User: The target is a prolyl-tRNA synthetase associated domain-containing protein from Eubacteriales: MGEMKEEMEKILHTLKEKGVDFEEYHHEALDNVLQREEKDLCFDAKICKNLFVTTRKRDRVFLVMVEAHKKADLHRLAQALGTTHLGFAPQELLAERLGQKPGAVGPLGILHDRQGTVEVVFDESLRQASRVAMHPSVNTATVVLPFEQLEDLIRKNGNLIYFMNF
My starting design is a 78-residue minibinder: NEEDVTEADIKEFASQGLQYVGNQPDLNEEELEKAFLEFAEAARDGEDLPPPFKDPNSPKYKEAMRLFLKMYDKFRKQ

Computed backbone of the complex, before any changes:
């Protein structure tokens, strides 16, 4: 867990260096007042399900962000991406490619993916969102930032981005 | 194939369920159970899911769901 806190700090540092307009919420570090506000607040941001999926041979690896209320369909996803059958990736692959653990999966993990090996799939509806919420590789914090800036960050990191309807 | 499902498999399945829920704060137990079922159905259509995880009445499935609930509760309270 200390290793993940170090990963979070690297991510936040990078976001600051790149001038990303993010807000951060720390669940563990918050006093009771801020924790109550976070609990009572509907984020002015889209909340997503995060799926880390791969082919059987692991020749393609995807991080998928879908609006929380929508149902993911791995068969339709595979067809649209032109891949073989997809399944959820094991934890070791998540750690290897994104430096993340299951409770804290999010697209900011692409900063760990120096080789741009993970392909990112966004719900098309996120294009219309002003901001999105995600974990900075820990489950004790949430980062909210403009979707356009997230997209730019991922593209500049060298990862492929796809948009799909779910 | 109950005997083919290890404790590591159960932990992995529960963890993938937690991944699926994402940043959804303040889900109650009923909502979490529905989300886990939704996750399990998505995973059933995927690669090589052990048969007990395809059956919500399987003891191994229920064990994974209970672990998932515990993981989520721990996440929320941090």
């Amino acid at each position: 867990m200390g290793e993940m806190k170090e990963e979070m700090e690297k991510i936040l540092h990078t976001l600051k260096e790149k001038g990303v307009d993010f807000e951060e919420y720390h669940h563990e570090a918050l006093d009771n007042v801020l924790q109550r506000e976070e609990k009572d607040l509907c984020f002015d941001a889209k909340i997503c399900k995060n799926l880390f999926v791969t082919t059987r041979k692991r020749d393609r690896v995807f991080l998928v962000m879908v609006e929380a209320h929508k149902k993911a369909d791995l068969h339709r996803l595979a067809q649209a991406l032109g891949t073989t059958h997809l399944g959820f990736a094991p934890q070791e692959l998540l750690a290897e490619r994104l430096g993340q653990k299951p409770g804290a999966v999010g697209p900011l993990g692409i900063l760990h993916d120096r080789q741009g090996t993970v392909e990112v799939v966004f719900d098309e509806s996120l294009r219309q969102a002003s901001r999105v919420a995600m974990h900075p590789s820990v489950n004790t914090a949430t980062v909210v930032l403009p979707f356009e800036q997230l997209e730019d960050l991922i593209r500049k990191n060298g990862n492929l981005i796809y948009f799909m309807n779910f | 194939n109950e005997e083919d499902v290890t404790e590591a498999d159960i932990k992995e399945f529960a963890s993938q369920g937690l991944q699926y829920v994402g940043n959804q704060p303040d889900l109650n137990e009923e909502e979490l159970e529905k989300a886990f079922l939704e996750f399990a159905e998505a995973a059933r259509d995927g690669e090589d899911l052990p048969p007990p995880f395809k059956d919500p009445n399987s003891p191994k499935y229920k064990e994974a769901m209970r672990l998932f609930l515990k993981m989520y509760d721990k996440f929320r309270k941090q």
How does it sit?

Expert: All structures and binding outcomes here are predicted by a model, not measured. The binder's first helix lies along target Phe52, Phe88, Gln91 and Pro102. Its second helix also covers Phe88 and forms salt bridges with target Lys49 and Lys71, while the acidic loop after it pairs with target Arg56. Near the binder's end, Phe75 and Gln78 rest on target Asn139 and Thr140.

User: Would the Ser15Ala+Asp26Asn+Asp45Gln+Phe75Trp variant bind less well than the starting design?

Expert: No, it is predicted to bind better, and it becomes the parent sequence. Binder Trp75 extends beyond target Asn139 to Gly103, Ala104 and Val138, and hydrogen-bonds to the Gly103 backbone, which a phenylalanine ring cannot do. Ala15 keeps the packing on target Gln91 and Pro102 but loses serine's hydrogen bond, while Asn26 and Gln45 only graze the target. The larger ring is a plausible cause, though the substitutions are not separated.

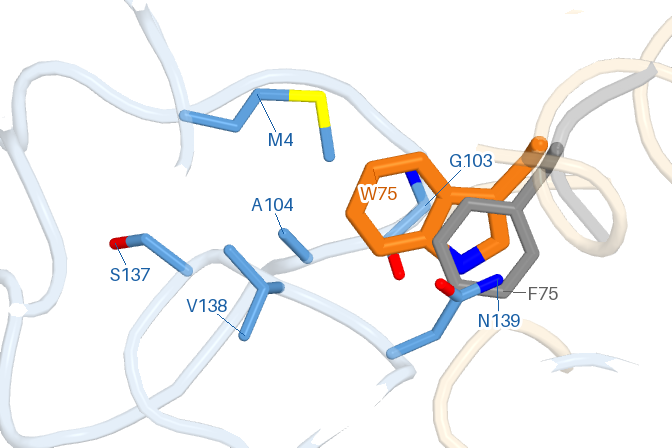
Phe75Trp near target Gly103, Ala104 and Asn139, with the old binder laid onto the new pose, the old side chain gray, the new one orange and target residues blue. Only one of the repeated predictions is pictured each time, with dashes for its possible hydrogen bonds; some don't hold up in repeat predictions, and the text doesn't count them.

User: What's the binding outcome of Asn23Ser+Glu38Phe?

Expert: A predicted reduction, so the parent sequence stays. Binder Ser23, in a loop, gains a hydrogen bond to the target Cys48 backbone and packs on His135. In the second helix, Phe38 leans on target Lys71 but gives up glutamate's salt bridge with Lys49. That lost charge pair may outweigh the gains.

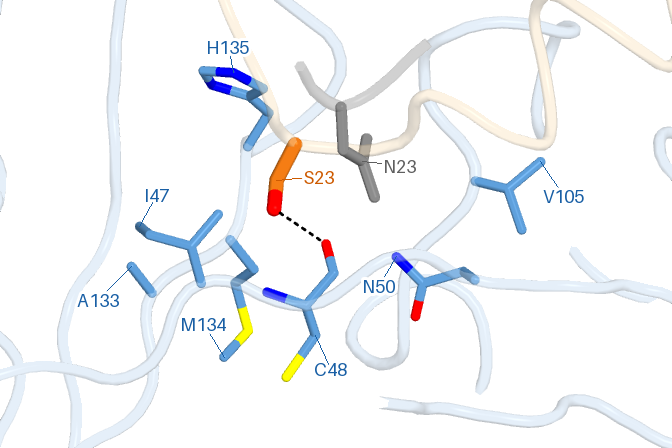
Asn23Ser beside target Cys48 and His135.

User: What does Lys11Glu do to binding?

Expert: It strengthens predicted binding and is carried forward. In the binder's first helix, Lys11 hardly reaches target Gln91, whereas Glu11 hydrogen-bonds to it, a carboxylate being a good partner for an amide. Binder Asn23 also gains a bond to the target Cys48 backbone, although Gln19 loses its packing on target Phe52.

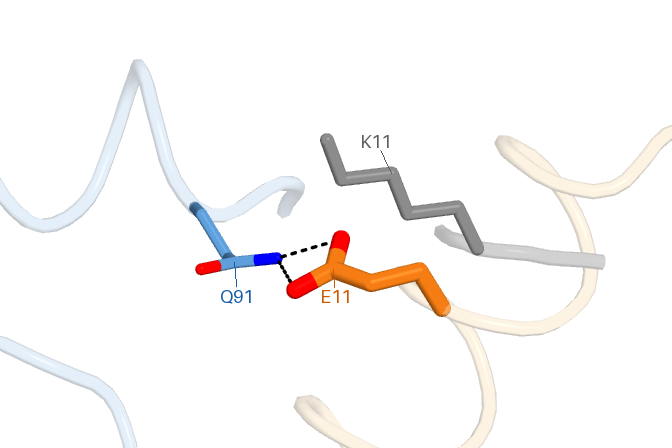
Lys11Glu beside target Gln91.

User: Weaker or stronger: the binder with Ala42Ile+Gly46Asp?

Expert: Much stronger in the prediction, and this becomes the parent sequence. Binder Ala42 packs only on target Phe88, while Ile42 also reaches Leu74 and Lys71, apparently filling out a hydrophobic patch. In the following loop, Asp46 trades glycine's backbone bond with target Leu86 for a hydrogen bond to His85 and packing on Gly87. Binder Gln24 and Gln45 gain bonds to the target backbone too. Either substitution, or both, could be responsible.

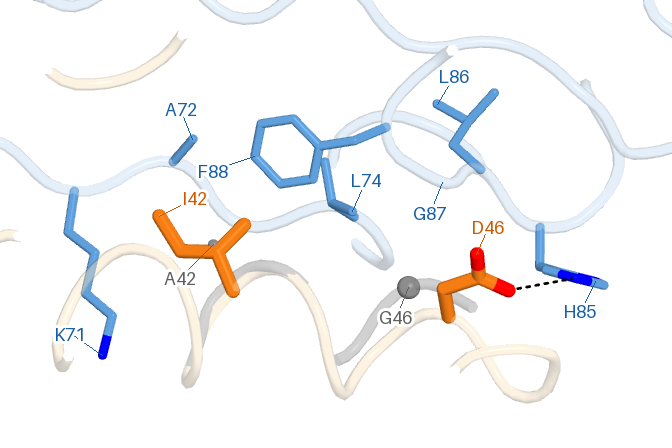
Ala42Ile+Gly46Asp among target Lys71, Leu74, His85 and Phe88.

User: Should Gln24Leu go into the affinity-maturation round?

Expert: It is optional, since predicted binding seems unaffected, and the parent sequence keeps Gln24. This binder loop residue exchanges a hydrogen bond to the target Cys48 backbone for packing on Lys49 and Ala68. The polar and nonpolar contacts seem to be worth about the same.

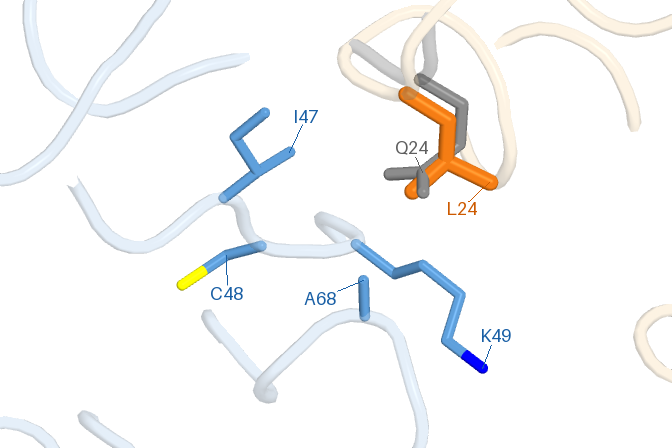
Gln24Leu near target Cys48, Lys49 and Ala68.

User: Would the Asp46Phe variant bind less well than the parent sequence?

Expert: Yes, it is expected to bind far less well, so Asp46 stays. Binder Phe46 packs on target Leu74, abandoning His85 and Gly87, and binder Gln16 and Gln24 lose bonds to the target backbone. As a lone substitution, it suggests that a small hydrogen-bond acceptor suits this loop much better than a bulky ring.

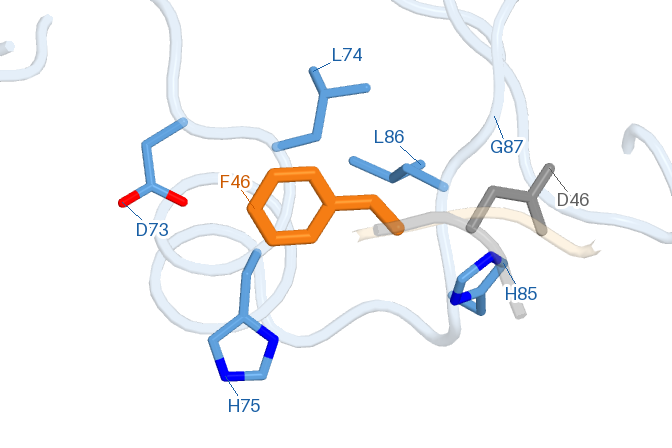
Asp46Phe near target Leu74, His85 and Gly87.

User: What's the binding outcome of Glu38Asp+Trp75Leu?

Expert: A large predicted reduction, and neither is kept. Binder Asp38 retains the charge but loses target Lys49 and Lys71, probably because it is too short. In the third helix, Trp75 spreads over target Met4, Gly103, Ala104, His135 and Ser137 through Asn139, whereas Leu75 only skims that surface. Either loss could account for the drop.

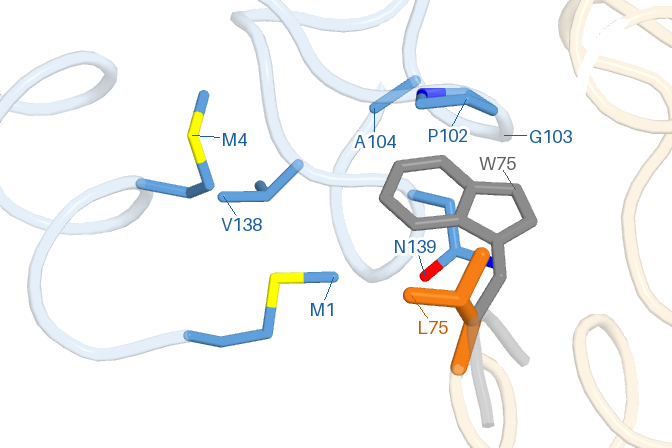
Trp75Leu near target Met4, Gly103, Ala104 and Asn139.

User: What does Leu18Val+Gln19Glu do to binding?

Expert: It greatly weakens predicted binding and is set aside. The model cannot place this variant with confidence, so its contacts are unknown. In the parent sequence, binder Leu18 rests on target Pro102 and Gly103, and Gln19 hydrogen-bonds to the Phe52 backbone while packing on Phe52 and Val105. Valine has less reach, and glutamate would put a charge in a snug site while removing the amide donor.

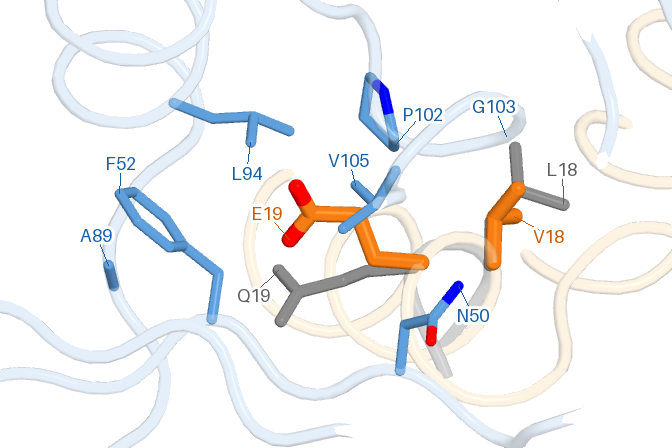
Leu18Val+Gln19Glu laid onto the parent sequence's pose, near target Phe52, Pro102 and Val105.

User: Weaker or stronger: the binder with Glu11Tyr+Pro25Met+Trp75Thr+Gln78Ser?

Expert: Weaker by prediction, so nothing carries forward. Binder Tyr11 packs on target Gln91 instead of hydrogen-bonding to it, and Met25 shifts from target Ile47 to His27. Thr75 hydrogen-bonds to target Asn139 but lacks tryptophan's broad coverage, and Ser78 lets go of target Met4 and the bond to Thr140. Thinner packing at the binder's end may contribute.

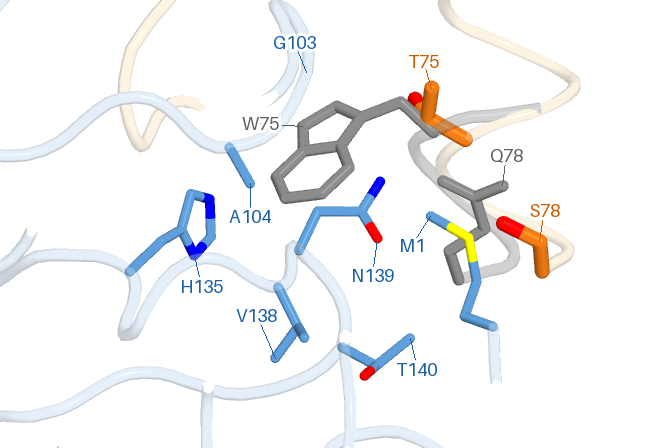
Trp75Thr+Gln78Ser near target Gly103, Asn139 and Thr140.

User: Should Phe39Ile go into the affinity-maturation round?

Expert: No, it seems to undermine predicted binding. Either residue, in the binder's second helix, packs on target Phe88, so the direct contact does not explain the result. However, binder Gln16, Gln19 and Asn23 lose hydrogen bonds to the target backbone, even as other contacts form. The aromatic ring may help seat the neighbouring first helix.

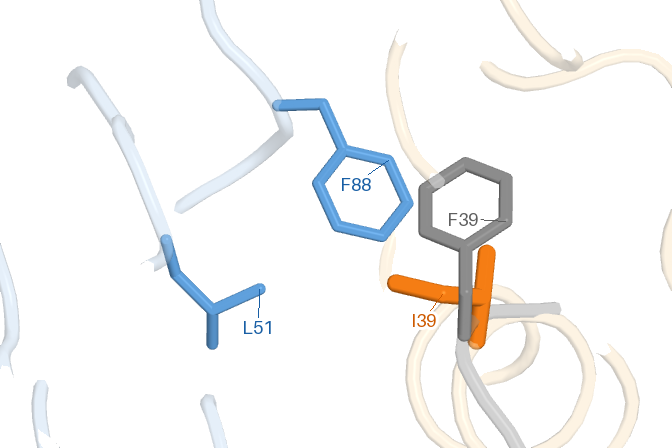
Phe39Ile beside target Leu51 and Phe88.

User: Would the Gln19Gly+Glu47Asp variant bind less well than the parent sequence?

Expert: Yes, far less well in the model, which finds no reliable placement for it, and it is dropped. Glycine removes the binder side chain that meets target Phe52 and Val105, and tends to destabilize helices. Binder Glu47 forms a salt bridge with target Arg56 and a hydrogen bond to His85, which a shorter aspartate might miss. Without a trustworthy structure, both explanations are tentative.

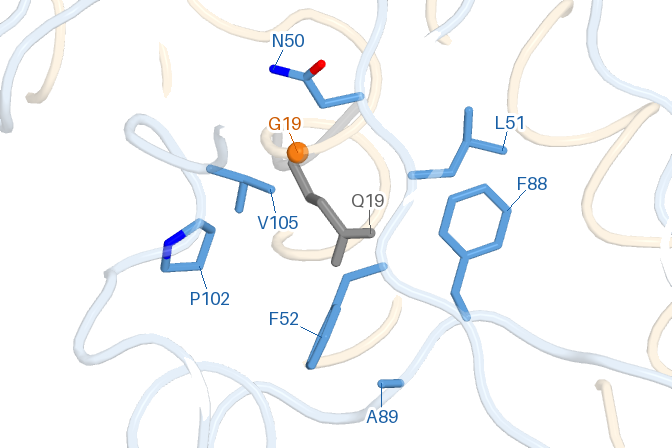
Gln19Gly laid onto the parent sequence's pose, near target Phe52 and Val105.

User: What's the binding outcome of Glu11Pro+Ala43Leu+Asp46Ser+Gln78Lys?

Expert: A steep predicted reduction, leaving the parent sequence unchanged. Binder Pro11 loses the hydrogen bond to target Gln91 and may distort its helix. Ser46 leaves target His85 for Leu74, and Lys78 finds no lasting partner. Leu43 packs on target Phe88 as alanine does, but binder Ile42 loses that ring, perhaps through crowding. No single substitution can be blamed.

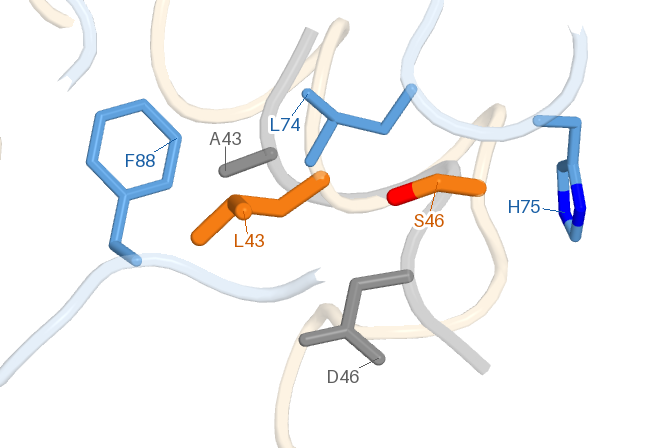
Ala43Leu+Asp46Ser near target Leu74 and Phe88, with the old binder laid onto the new pose.

User: What does Glu38Leu+Glu41Lys do to binding?

Expert: It sharply weakens predicted binding and is not kept. The salt bridges from the binder's second helix to target Lys49 and Lys71 disappear. Leu38 only brushes Lys49, and Lys41 makes no stable contact, plausibly repelled by Lys71. This positive patch appears to need acidic partners.

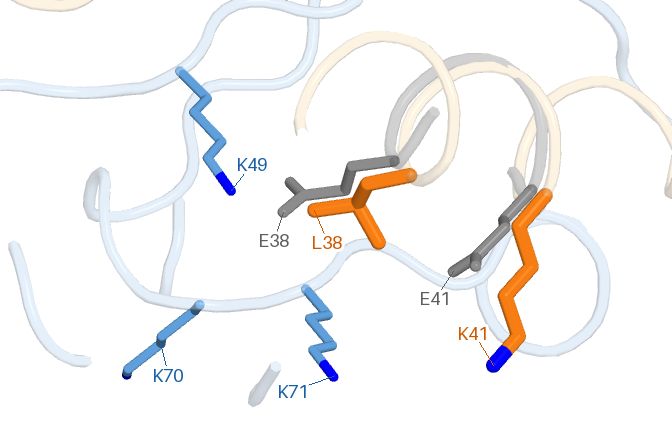
Glu38Leu+Glu41Lys near target Lys49, Lys70 and Lys71.

User: Weaker or stronger: the binder with Asn26Thr+Ile42Leu+Trp75Tyr+Arg76Val?

Expert: Much weaker, the model predicts, so the parent sequence stands. Binder Leu42 keeps target Phe88 but exchanges Lys71 and Leu74 for Ala72. Tyr75, though aromatic, loses tryptophan's packing and makes just a backbone hydrogen bond to target Asn139. Binder positions 26 and 76 have little contact before or after, so altered shape at 42 and 75 is the likelier explanation.

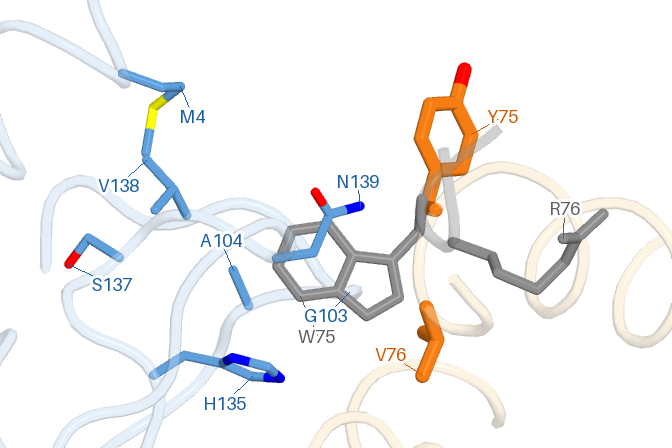
Trp75Tyr+Arg76Val near target Gly103, His135 and Asn139.

User: Should Ala15Trp+Gln16Val+Phe39Met+Asp48Asn go into the affinity-maturation round?

Expert: No, the set is expected to undermine binding. Binder Trp15 packs on target Gln91 and Pro102, as alanine does, and Met39 stays on target Phe88. Val16 also touches that ring but cannot make glutamine's hydrogen bonds to the target backbone at Phe88 and Ala89. Neutral binder Asn48 loses the salt bridge with target Arg56. These polar losses may explain the decline.

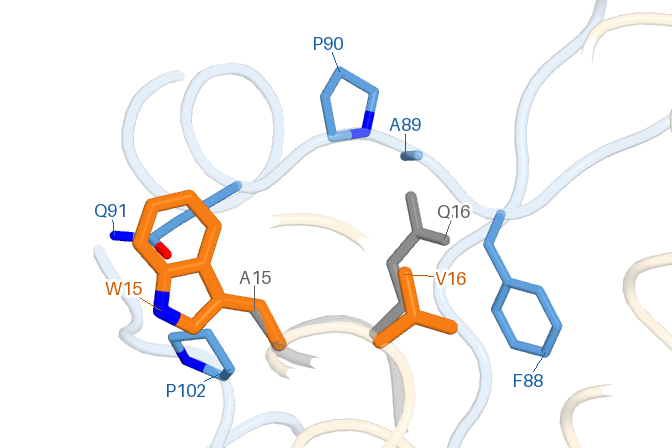
Ala15Trp+Gln16Val near target Phe88, Ala89, Gln91 and Pro102.

User: Would the Phe39Val+Ile42Asn+Asp46Ser+Gln78Met variant bind less well than the parent sequence?

Expert: Yes, predicted binding falls a long way, and it is not adopted. Binder Asn42 hydrogen-bonds to the target backbone at Ala72 and Leu74 but leaves Phe88, and Ser46 has no steady partner. Val39 still meets target Phe88, while Met78 packs on target Met1 and Met4 but loses the bond to Thr140. The new contacts apparently cannot make up for those lost around target His85 and Phe88.

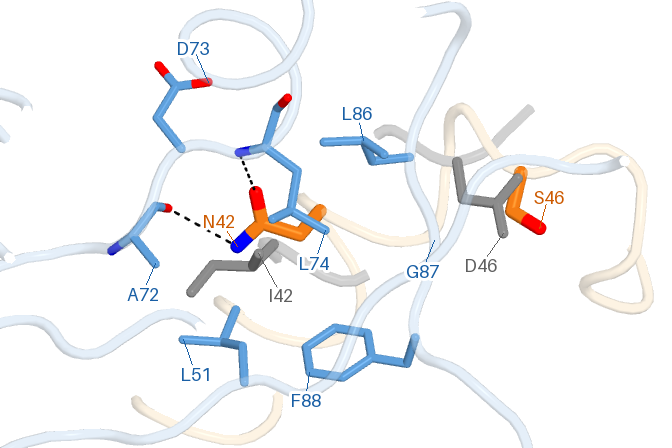
Ile42Asn+Asp46Ser near target Ala72, Leu74 and Phe88.

User: Which design comes out best, and what does this target want from a binder?

Expert: The best carries Lys11Glu+Ser15Ala+Asp26Asn+Ala42Ile+Asp45Gln+Gly46Asp+Phe75Trp. It has a confidently modelled interface and is predicted to bind far better than the starting design.
Its sequence is: NEEDVTEADIEEFAAQGLQYVGNQPNLNEEELEKAFLEFAEIARQDEDLPPPFKDPNSPKYKEAMRLFLKMYDKWRKQ

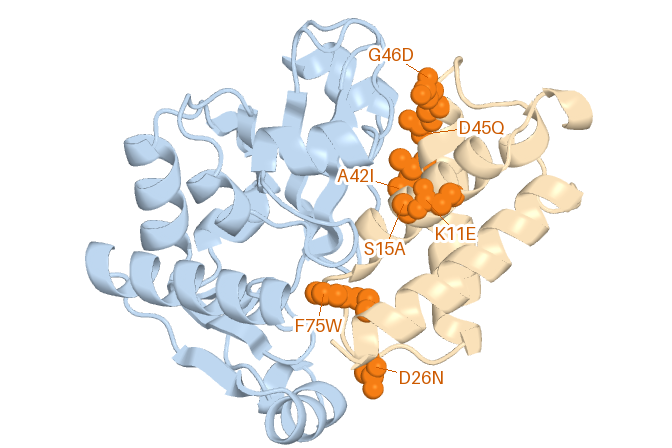
The whole final complex, with the target pale blue, the binder pale orange and side chains that differ from the start as orange spheres.

The predictions favor hydrophobic cover for target Phe88 and Leu74, from binder Phe39 and Ile42, and a broad Trp75 ring across target Gly103, Ala104 and Asn139. In the binder's first helix, they favor Leu18 against target Pro102, the amides of Gln16 and Gln19 bonding to the target backbone, and Glu11 facing target Gln91.

They also favor acidic binder residues around that core: Glu38 and Glu41 for target Lys49 and Lys71, Asp46 for target His85, and Glu47 and Asp48 for target Arg56. Binder position 24 accepts glutamine or leucine.

The clearest things to avoid, each tested alone, are phenylalanine at binder position 46 and isoleucine at 39. Less certainly, because these substitutions come in groups, the predictions argue against shortening, neutralizing or reversing those acidic side chains, replacing Gln19 or Ile42, or putting a smaller residue in place of Trp75.